Client: The target is ribosome association toxin RatA from a Bdellovibrionales bacterium: MAIQIGIHYQKELESPLSAPQTMDFFWDFERSLFPHFPGLKASENLGNDRYHWIFSPLSYGGYNIQIEFQTQFLREQNRIVVSSVPGVGFTTLDGAWSFYPAGGSTQVGFDFQIKGELALPFFLKGVVAPAAEKELFKLFSQYINNVEKAIQS

The starting minibinder is: MPIQVRVDDDGNLYISDPQIEFKFKPANLDDAVAVLLAFAEYYGDEETDRTVEQALELIEELKQ

The two are predicted to dock like this:
Amino acid sequence: MAIQIGIHYQKELESPLSAPQTMDFFWDFERSLFPHFPGLKASENLGNDRYHWIFSPLSYGGYNIQIEFQTQFLREQNRIVVSSVPGVGFTTLDGAWSFYPAGGSTQVGFDFQIKGELALPFFLKGVVAPAAEKELFKLFSQYINNVEKAIQS
Amino acid sequence: MPIQVRVDDDGNLYISDPQIEFKFKPANLDDAVAVLLAFAEYYGDEETDRTVEQALELIEELKQ
Repeated sequence: MAIQIGIHYQKELESPLSAPQTMDFFWDFERSLFPHFPGLKASENLGNDRYHWIFSPLSYGGYNIQIEFQTQFLREQNRIVVSSVPGVGFTTLDGAWSFYPAGGSTQVGFDFQIKGELALPFFLKGVVAPAAEKELFKLFSQYINNVEKAIQS
Repeated sequence: MPIQVRVDDDGNLYISDPQIEFKFKPANLDDAVAVLLAFAEYYGDEETDRTVEQALELIEELKQ
């Protein structure tokens, strides 16, 4: 009695800042990440670049779908990597921000894999999974739009 | 009896079987249609088909 869902979200945007300055902006998660996710009810800094994410529940047909997970972040020379910490909730987020110098500006690539599990009978997968995946895609699209505005102000 | 469908006084449509019950507000009746079709495919019997057909007709009336 479980439905597997997931999206692969990829986008690019241009930052007017240098690559190091752009990476510094994206590494400041309290300002560049968590405020820009609509529906994020809470974020908790667990130390050691780990965070607990709690979203407001999504509703489908009278069911509340909880989205909750923990992530570990790693700063590399040209990337910020996010990896899911197991054991919290039924949703995972894995991926990276990639930073490519472009003269005095920076091309930022977003490449995320979001996976989850819904406690509903499998025969409903063809109906419920696309609806849930559409909401996940919308959530990340709104984050990208919001963060793009923030970096350009 | 595999599925049941009803509408309450506020126009909400309920679709249920012994394991699960869905509630769809009038604004979300397209989701109700998709769920009804999934139930029809899953159970695949004449009574379920009849119930789904009646529910789809009711949904069309509610949308008008």

Consultant: Every structure and effect here is computed by a prediction model, not measured.

Client: Which direction does affinity move with F24Y and Y42F?

Consultant: Sharply downward, in the prediction. In the parent sequence, F24 on the binder's third strand lies against target Y60 and G61, while Y42 on its first helix meets target F123. One ring gains a hydroxyl and the other loses one, but the design has no reliable placement to show which matters.

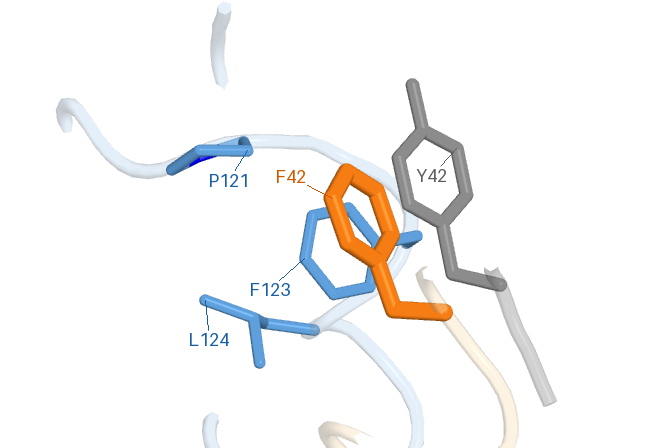
Y42F overlaid on the parent's pose near target P121, F123 and L124, with the old side chain gray, the new orange and the target blue. In every panel, a dashed line is a polar contact in that particular model; the text counts only contacts that most of the models share.

Client: Would F24Y with A55G be preferred over the parent sequence?

Consultant: No, the parent is predicted to bind far better. A55, in the binder's second helix, has no stable target contact, though glycine can loosen a helix. F24Y is common to both losses, but uncertain docking leaves the cause open.

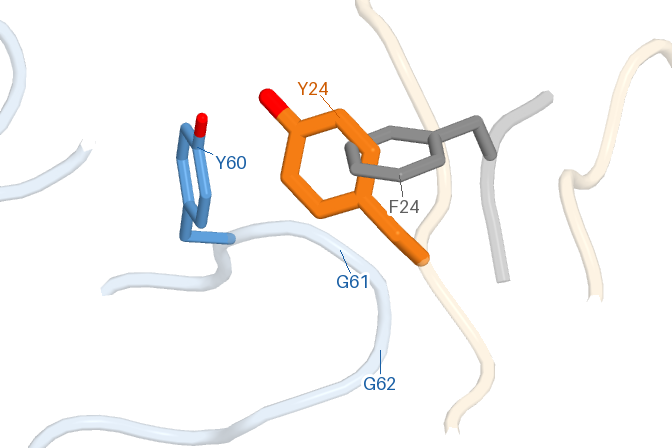
F24Y overlaid on the parent's pose beside target Y60, G61 and G62.

Client: Judge F22L, F24Y and Y42F together: does binding drop?

Consultant: Yes, predicted binding drops steeply. Binder F22, also on the third strand, reaches target Y60, G61, Y63 and L124. Leucine keeps that position hydrophobic with less bulk, but the complex is too uncertain to show its contacts.

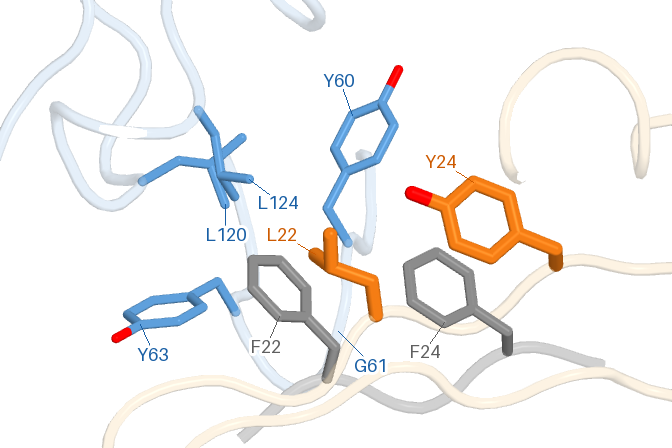
F22L and F24Y with target Y60, G61, Y63 and L124.

Client: Where does affinity go with F22Y, K23R and F24Y?

Consultant: Far downward, as modelled. Binder K23 hydrogen-bonds backbone to backbone with target G61 and G62, which arginine could also do in principle. Both flanking rings become more polar, but no dependable pose emerges to explain the loss.

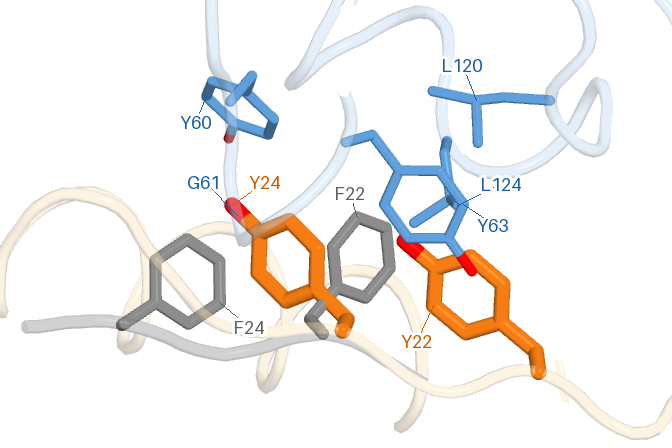
F22Y and F24Y overlaid on the parent's pose near target Y60, G61 and Y63.

Client: Would Q19E with F22L beat the parent sequence?

Consultant: Yes, it is predicted to bind better, and becomes the parent. Binder L22 keeps target G61 and Y63 but gives up Y60 and L124, and binder E21 loses its hydrogen bond to the Y63 backbone. Loop position 19 makes no lasting contact either way. These thinner contacts don't explain the gain.

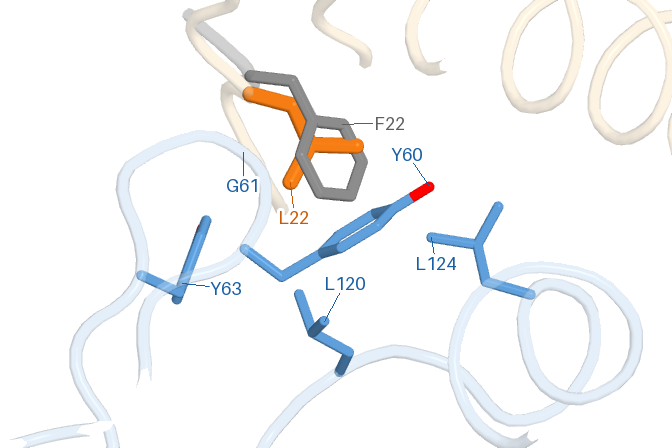
F22L among target Y60, G61, Y63 and L124.

Client: On this new parent, does binding drop with F24Y and Y42F?

Consultant: Yes, the predicted drop is large again. The parent's contacts, F24 with target Y60 and G61 and Y42 with target F123, give way to an unresolved pose. E19 and L22 do not rescue the pair.

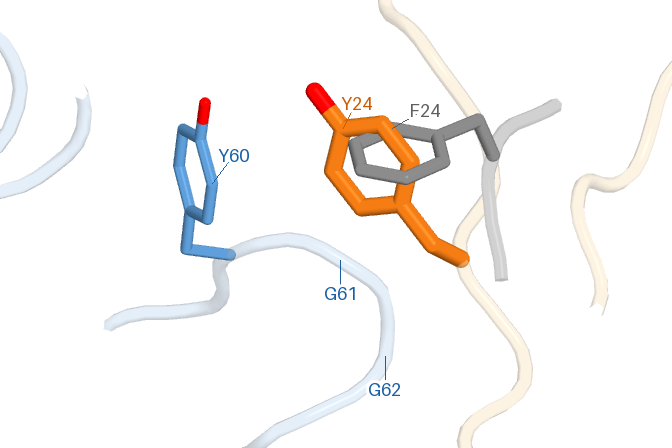
F24Y overlaid on the parent's pose next to target Y60, G61 and G62.

Client: Which way does affinity move with A38F and Y42F?

Consultant: Steeply downward, by the prediction. A38, in the binder's first helix, only grazes target F123, L124 and V127. A phenyl ring might crowd that helical face, but this is inference, since the pose is unreliable and Y42F comes along too.

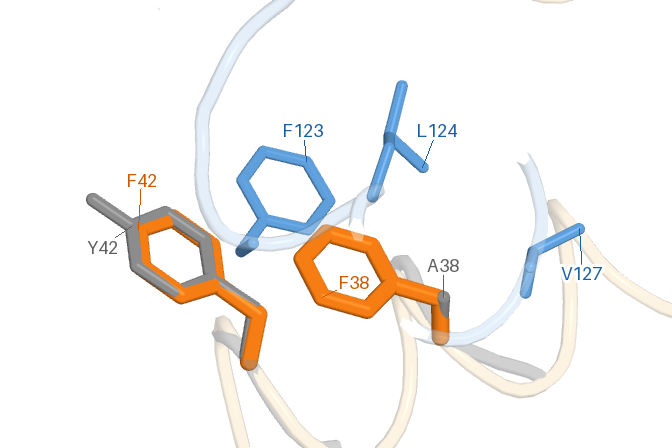
A38F and Y42F overlaid on the parent's pose facing target F123, L124 and V127.

Client: Would I20L with D31K be preferred?

Consultant: No, the parent is expected to bind better. On the binder's third strand, L20 touches target Y63 and P121 just as isoleucine does. On the first helix, D31 rests against target Y60, whereas K31 hardly reaches it, and binder F24 and V35 lose Y60 too. That suggests the lysine is responsible, though it is not isolated.

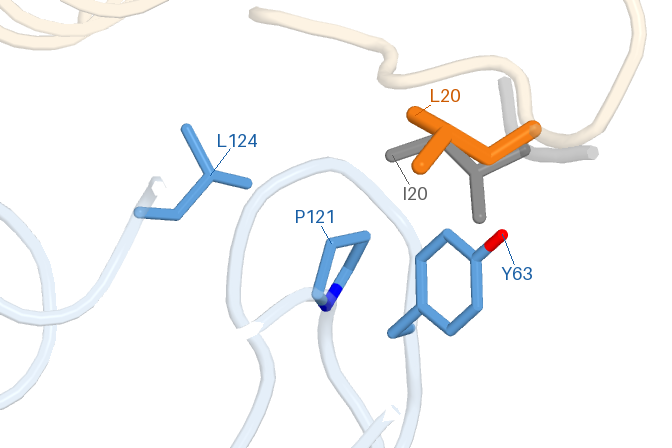
I20L beside target Y63, P121 and L124.

Client: Judge P18G, L22F and A38E: does binding drop?

Consultant: Yes, predicted binding falls. Restoring binder F22 recovers target Y60 and L124, along with E21's bond to the target Y63 backbone, so more contact need not mean a better design. Binder E38 now presses against target V127, plausibly a poor neighbor for a charge. G18 stays clear of the target but may slacken its loop.

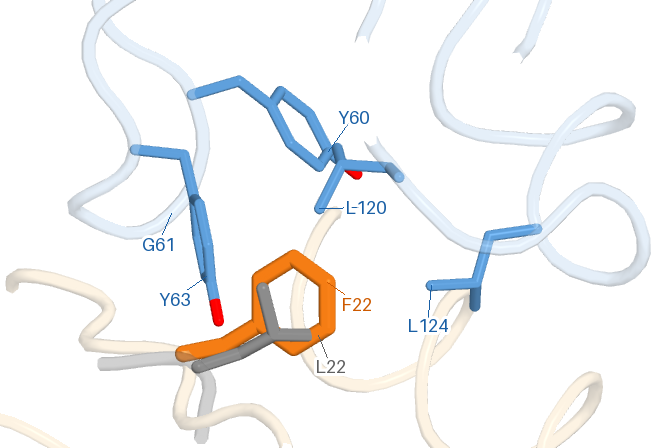
L22F with target Y60, G61, Y63 and L124.

Client: Which direction does affinity take with I3V, D31L and Y42F?

Consultant: Upward in the prediction, so all three carry forward. Binder L31 trades aspartate's contact with target Y60 for G61 and A131, small residues that plausibly suit a nonpolar partner. Binder F42 keeps target F123, F39 gains target L124, and position 3 stays out of contact. The binder's strand shifts too: L22 and K23 lose target G61, and F24 loses target Y60. D31L is the likeliest contributor, though unproven, and Y42F is evidently tolerable here.

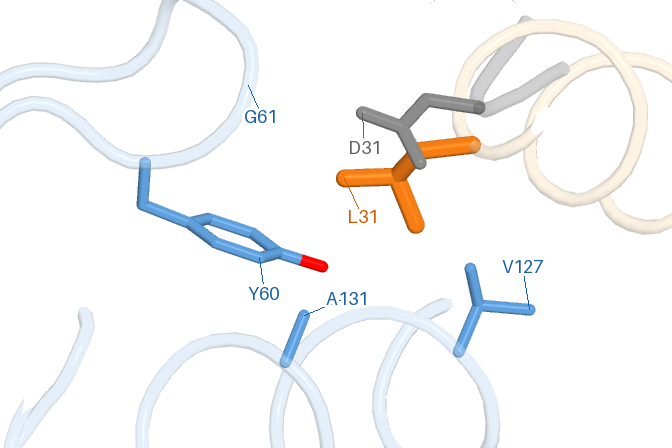
D31L near target Y60, G61, V127 and A131.

Client: Would I20F, V33A and L56F be preferred over that parent?

Consultant: No, the parent has the better predicted binding. Binder F20 adds target L120 to isoleucine's contact with P121, which doesn't explain a loss. Binder positions 33 and 56, on the first and second helices, never settle against the target, so any cost there may lie in the binder's own fold.

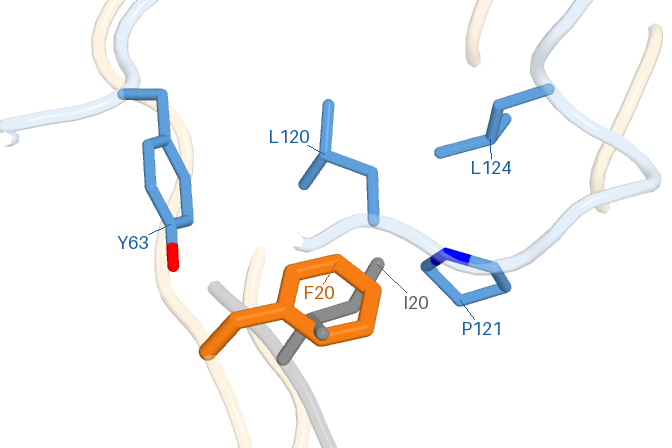
I20F with target Y63, L120, P121 and L124.

Client: Does binding drop with K23E and P26K?

Consultant: No, it holds about steady in the prediction, and the parent stays. Binder E23 keeps lysine's main-chain hydrogen bond to target G62, which needs no particular side-chain charge. Loop position 26 has no persistent contact before or after.

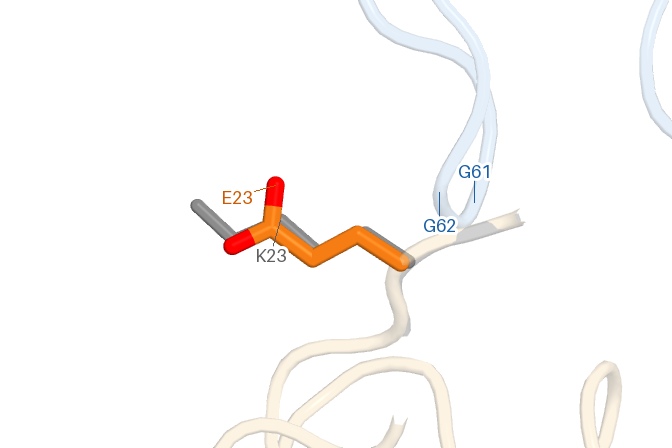
K23E alongside target G61 and G62.

Client: Where does affinity move with K23E, P26K and E41K?

Consultant: Essentially nowhere, as computed, so none is kept. The backbone bond to target G62 persists. Position 41, on the binder's first helix, engages the target with neither charge, which fits the lack of an added effect.

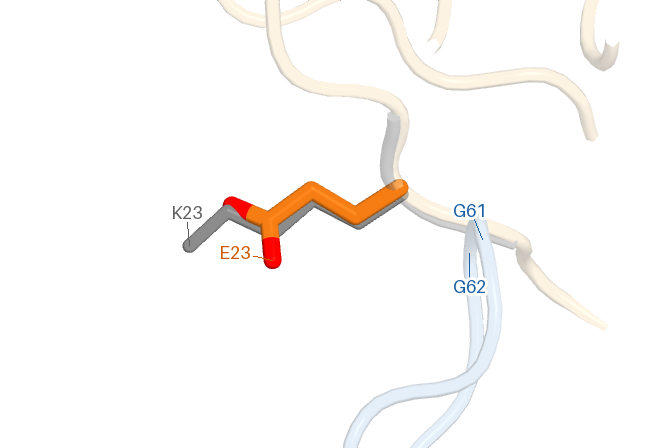
K23E next to target G61 and G62.

Client: Would I20F with F24Y be preferred?

Consultant: Yes, it is predicted to bind better and becomes the parent. Binder F20 extends from target P121 to L120 and L124, a hydrophobic patch suited to a broad ring. Where F24 only touches target G61, Y24 hydrogen-bonds to its backbone and also lies against G62. Binder L22 gains target L120, and Y43 gains target F123. Every earlier F24Y design fares badly, so the tyrosine's value seems to depend on its surroundings, perhaps L31 or F20.

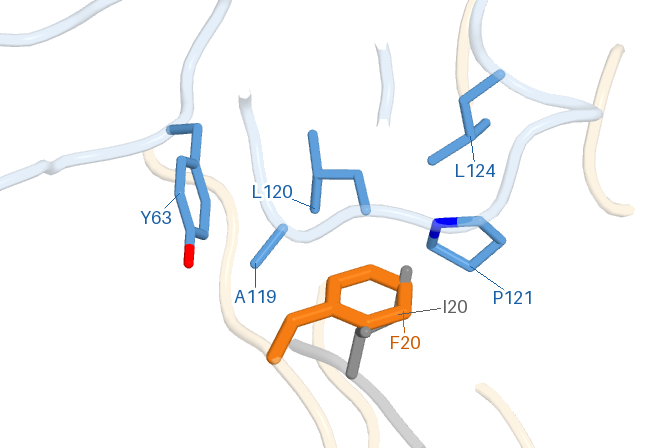
I20F among target Y63, L120, P121 and L124.

Client: Judge Y14H, K23E and V33A: does binding drop?

Consultant: No, predicted binding climbs, and all three are kept. Binder E23 retains the backbone bond to target G62 and adds a hydrogen bond to target N64, whose amide can donate to a carboxylate. That bond is absent from the earlier, neutral K23E designs and may explain the gain. Binder H14, on the second strand, and A33 stay off the target, though indirect help is possible. With I20F and V33A both now accommodated, L56F looks the likelier culprit in their shared loss.

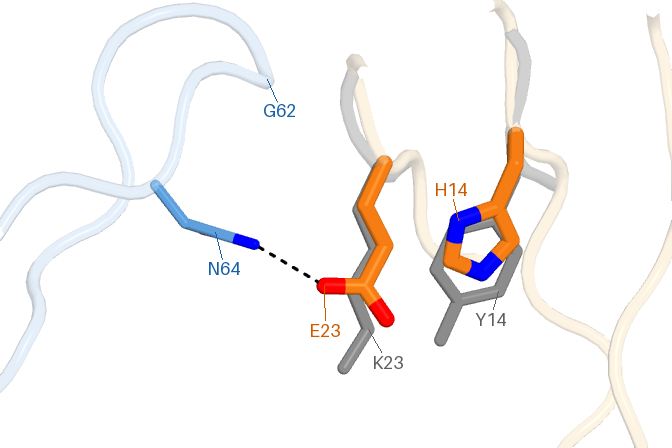
K23E and Y14H, shown with target G62 and N64.

Client: Which direction does affinity move with E41K, E53R and E60R?

Consultant: Downward, in the prediction. None of these helical binder positions holds a target contact before or after, so contacts offer no explanation. E41K appears harmless earlier, which points tentatively to the arginines or the combined shift toward positive charge.

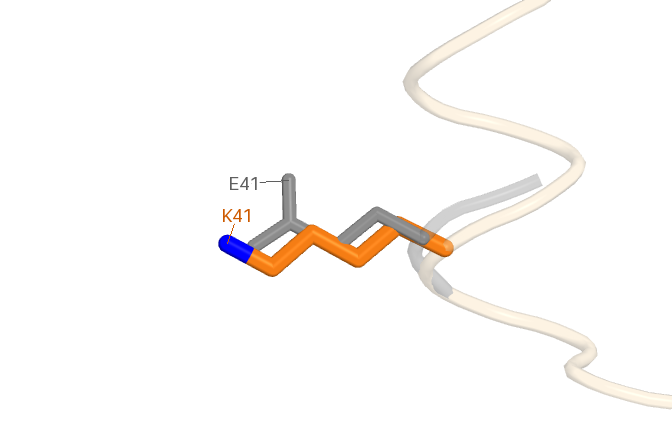
E41K, with no target residue near enough to draw.

Client: Would F20Q, L22K and F42Q be preferred over the parent sequence?

Consultant: No, the parent is predicted to bind far better. Its F20 covers target L120, P121 and L124, its L22 meets target G62, Y63 and L120, and its F42 meets target F123. Polar or charged replacements probably strip away this hydrophobic fit, and the design no longer docks convincingly.

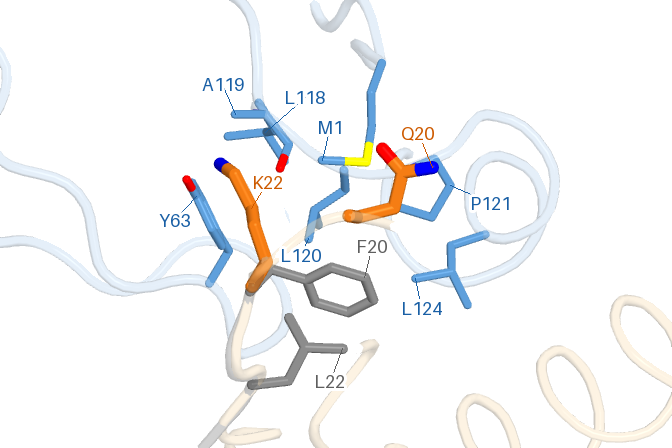
F20Q and L22K overlaid on the parent's pose near target Y63, L120, P121 and L124.

Client: Which design is best overall?

Consultant: The one that adds Y14H, K23E and V33A. It also carries I3V, Q19E, I20F, F22L, F24Y, D31L and Y42F, has a confidently modelled interface, and is predicted to bind far better than the start. Its sequence is: MPVQVRVDDDGNLHISDPEFELEYKPANLDLAAAVLLAFAEFYGDEETDRTVEQALELIEELKQ

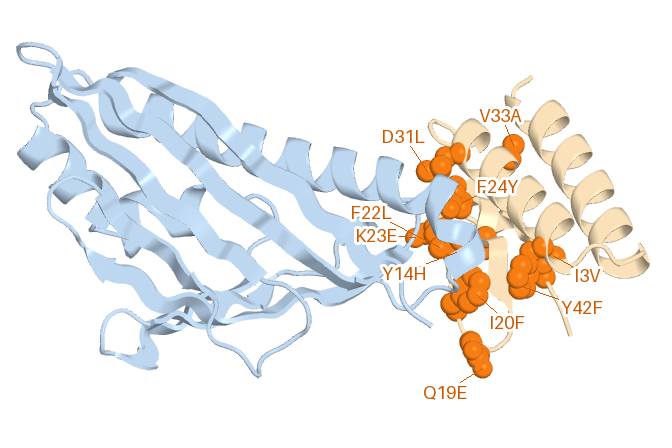
The whole final complex, with the target pale blue, the binder pale orange and side chains that differ from the start as orange spheres.

Client: What does this target want from a binder?

Consultant: The predictions favor a strand that follows the target from G61 to N64, backed by hydrophobic cover for the target from L120 to A131. On the binder's strand, they favor phenylalanine at 20 against target L120, P121 and L124, and leucine at 22 against target Y63 and L120. Binder position 23 bonds to target G62 through its backbone, and glutamate there can reach target N64. Tyrosine at 24 can bond to the target G61 backbone, but succeeds only in designs that also have F20 and L31.

On the binder's first helix, they favor leucine at 31 by target G61 and A131, small nonpolar A34 and V35 against target V127, and aromatic F39, F42 and Y43 around target F123.

They disfavor making binder positions 20, 22 and 42 polar together, lysine at 31, bulk or charge at 38, and reversing several glutamates to positive residues at once. Each of these lessons comes from combined mutations, so the predictions support the combinations more firmly than any single residue.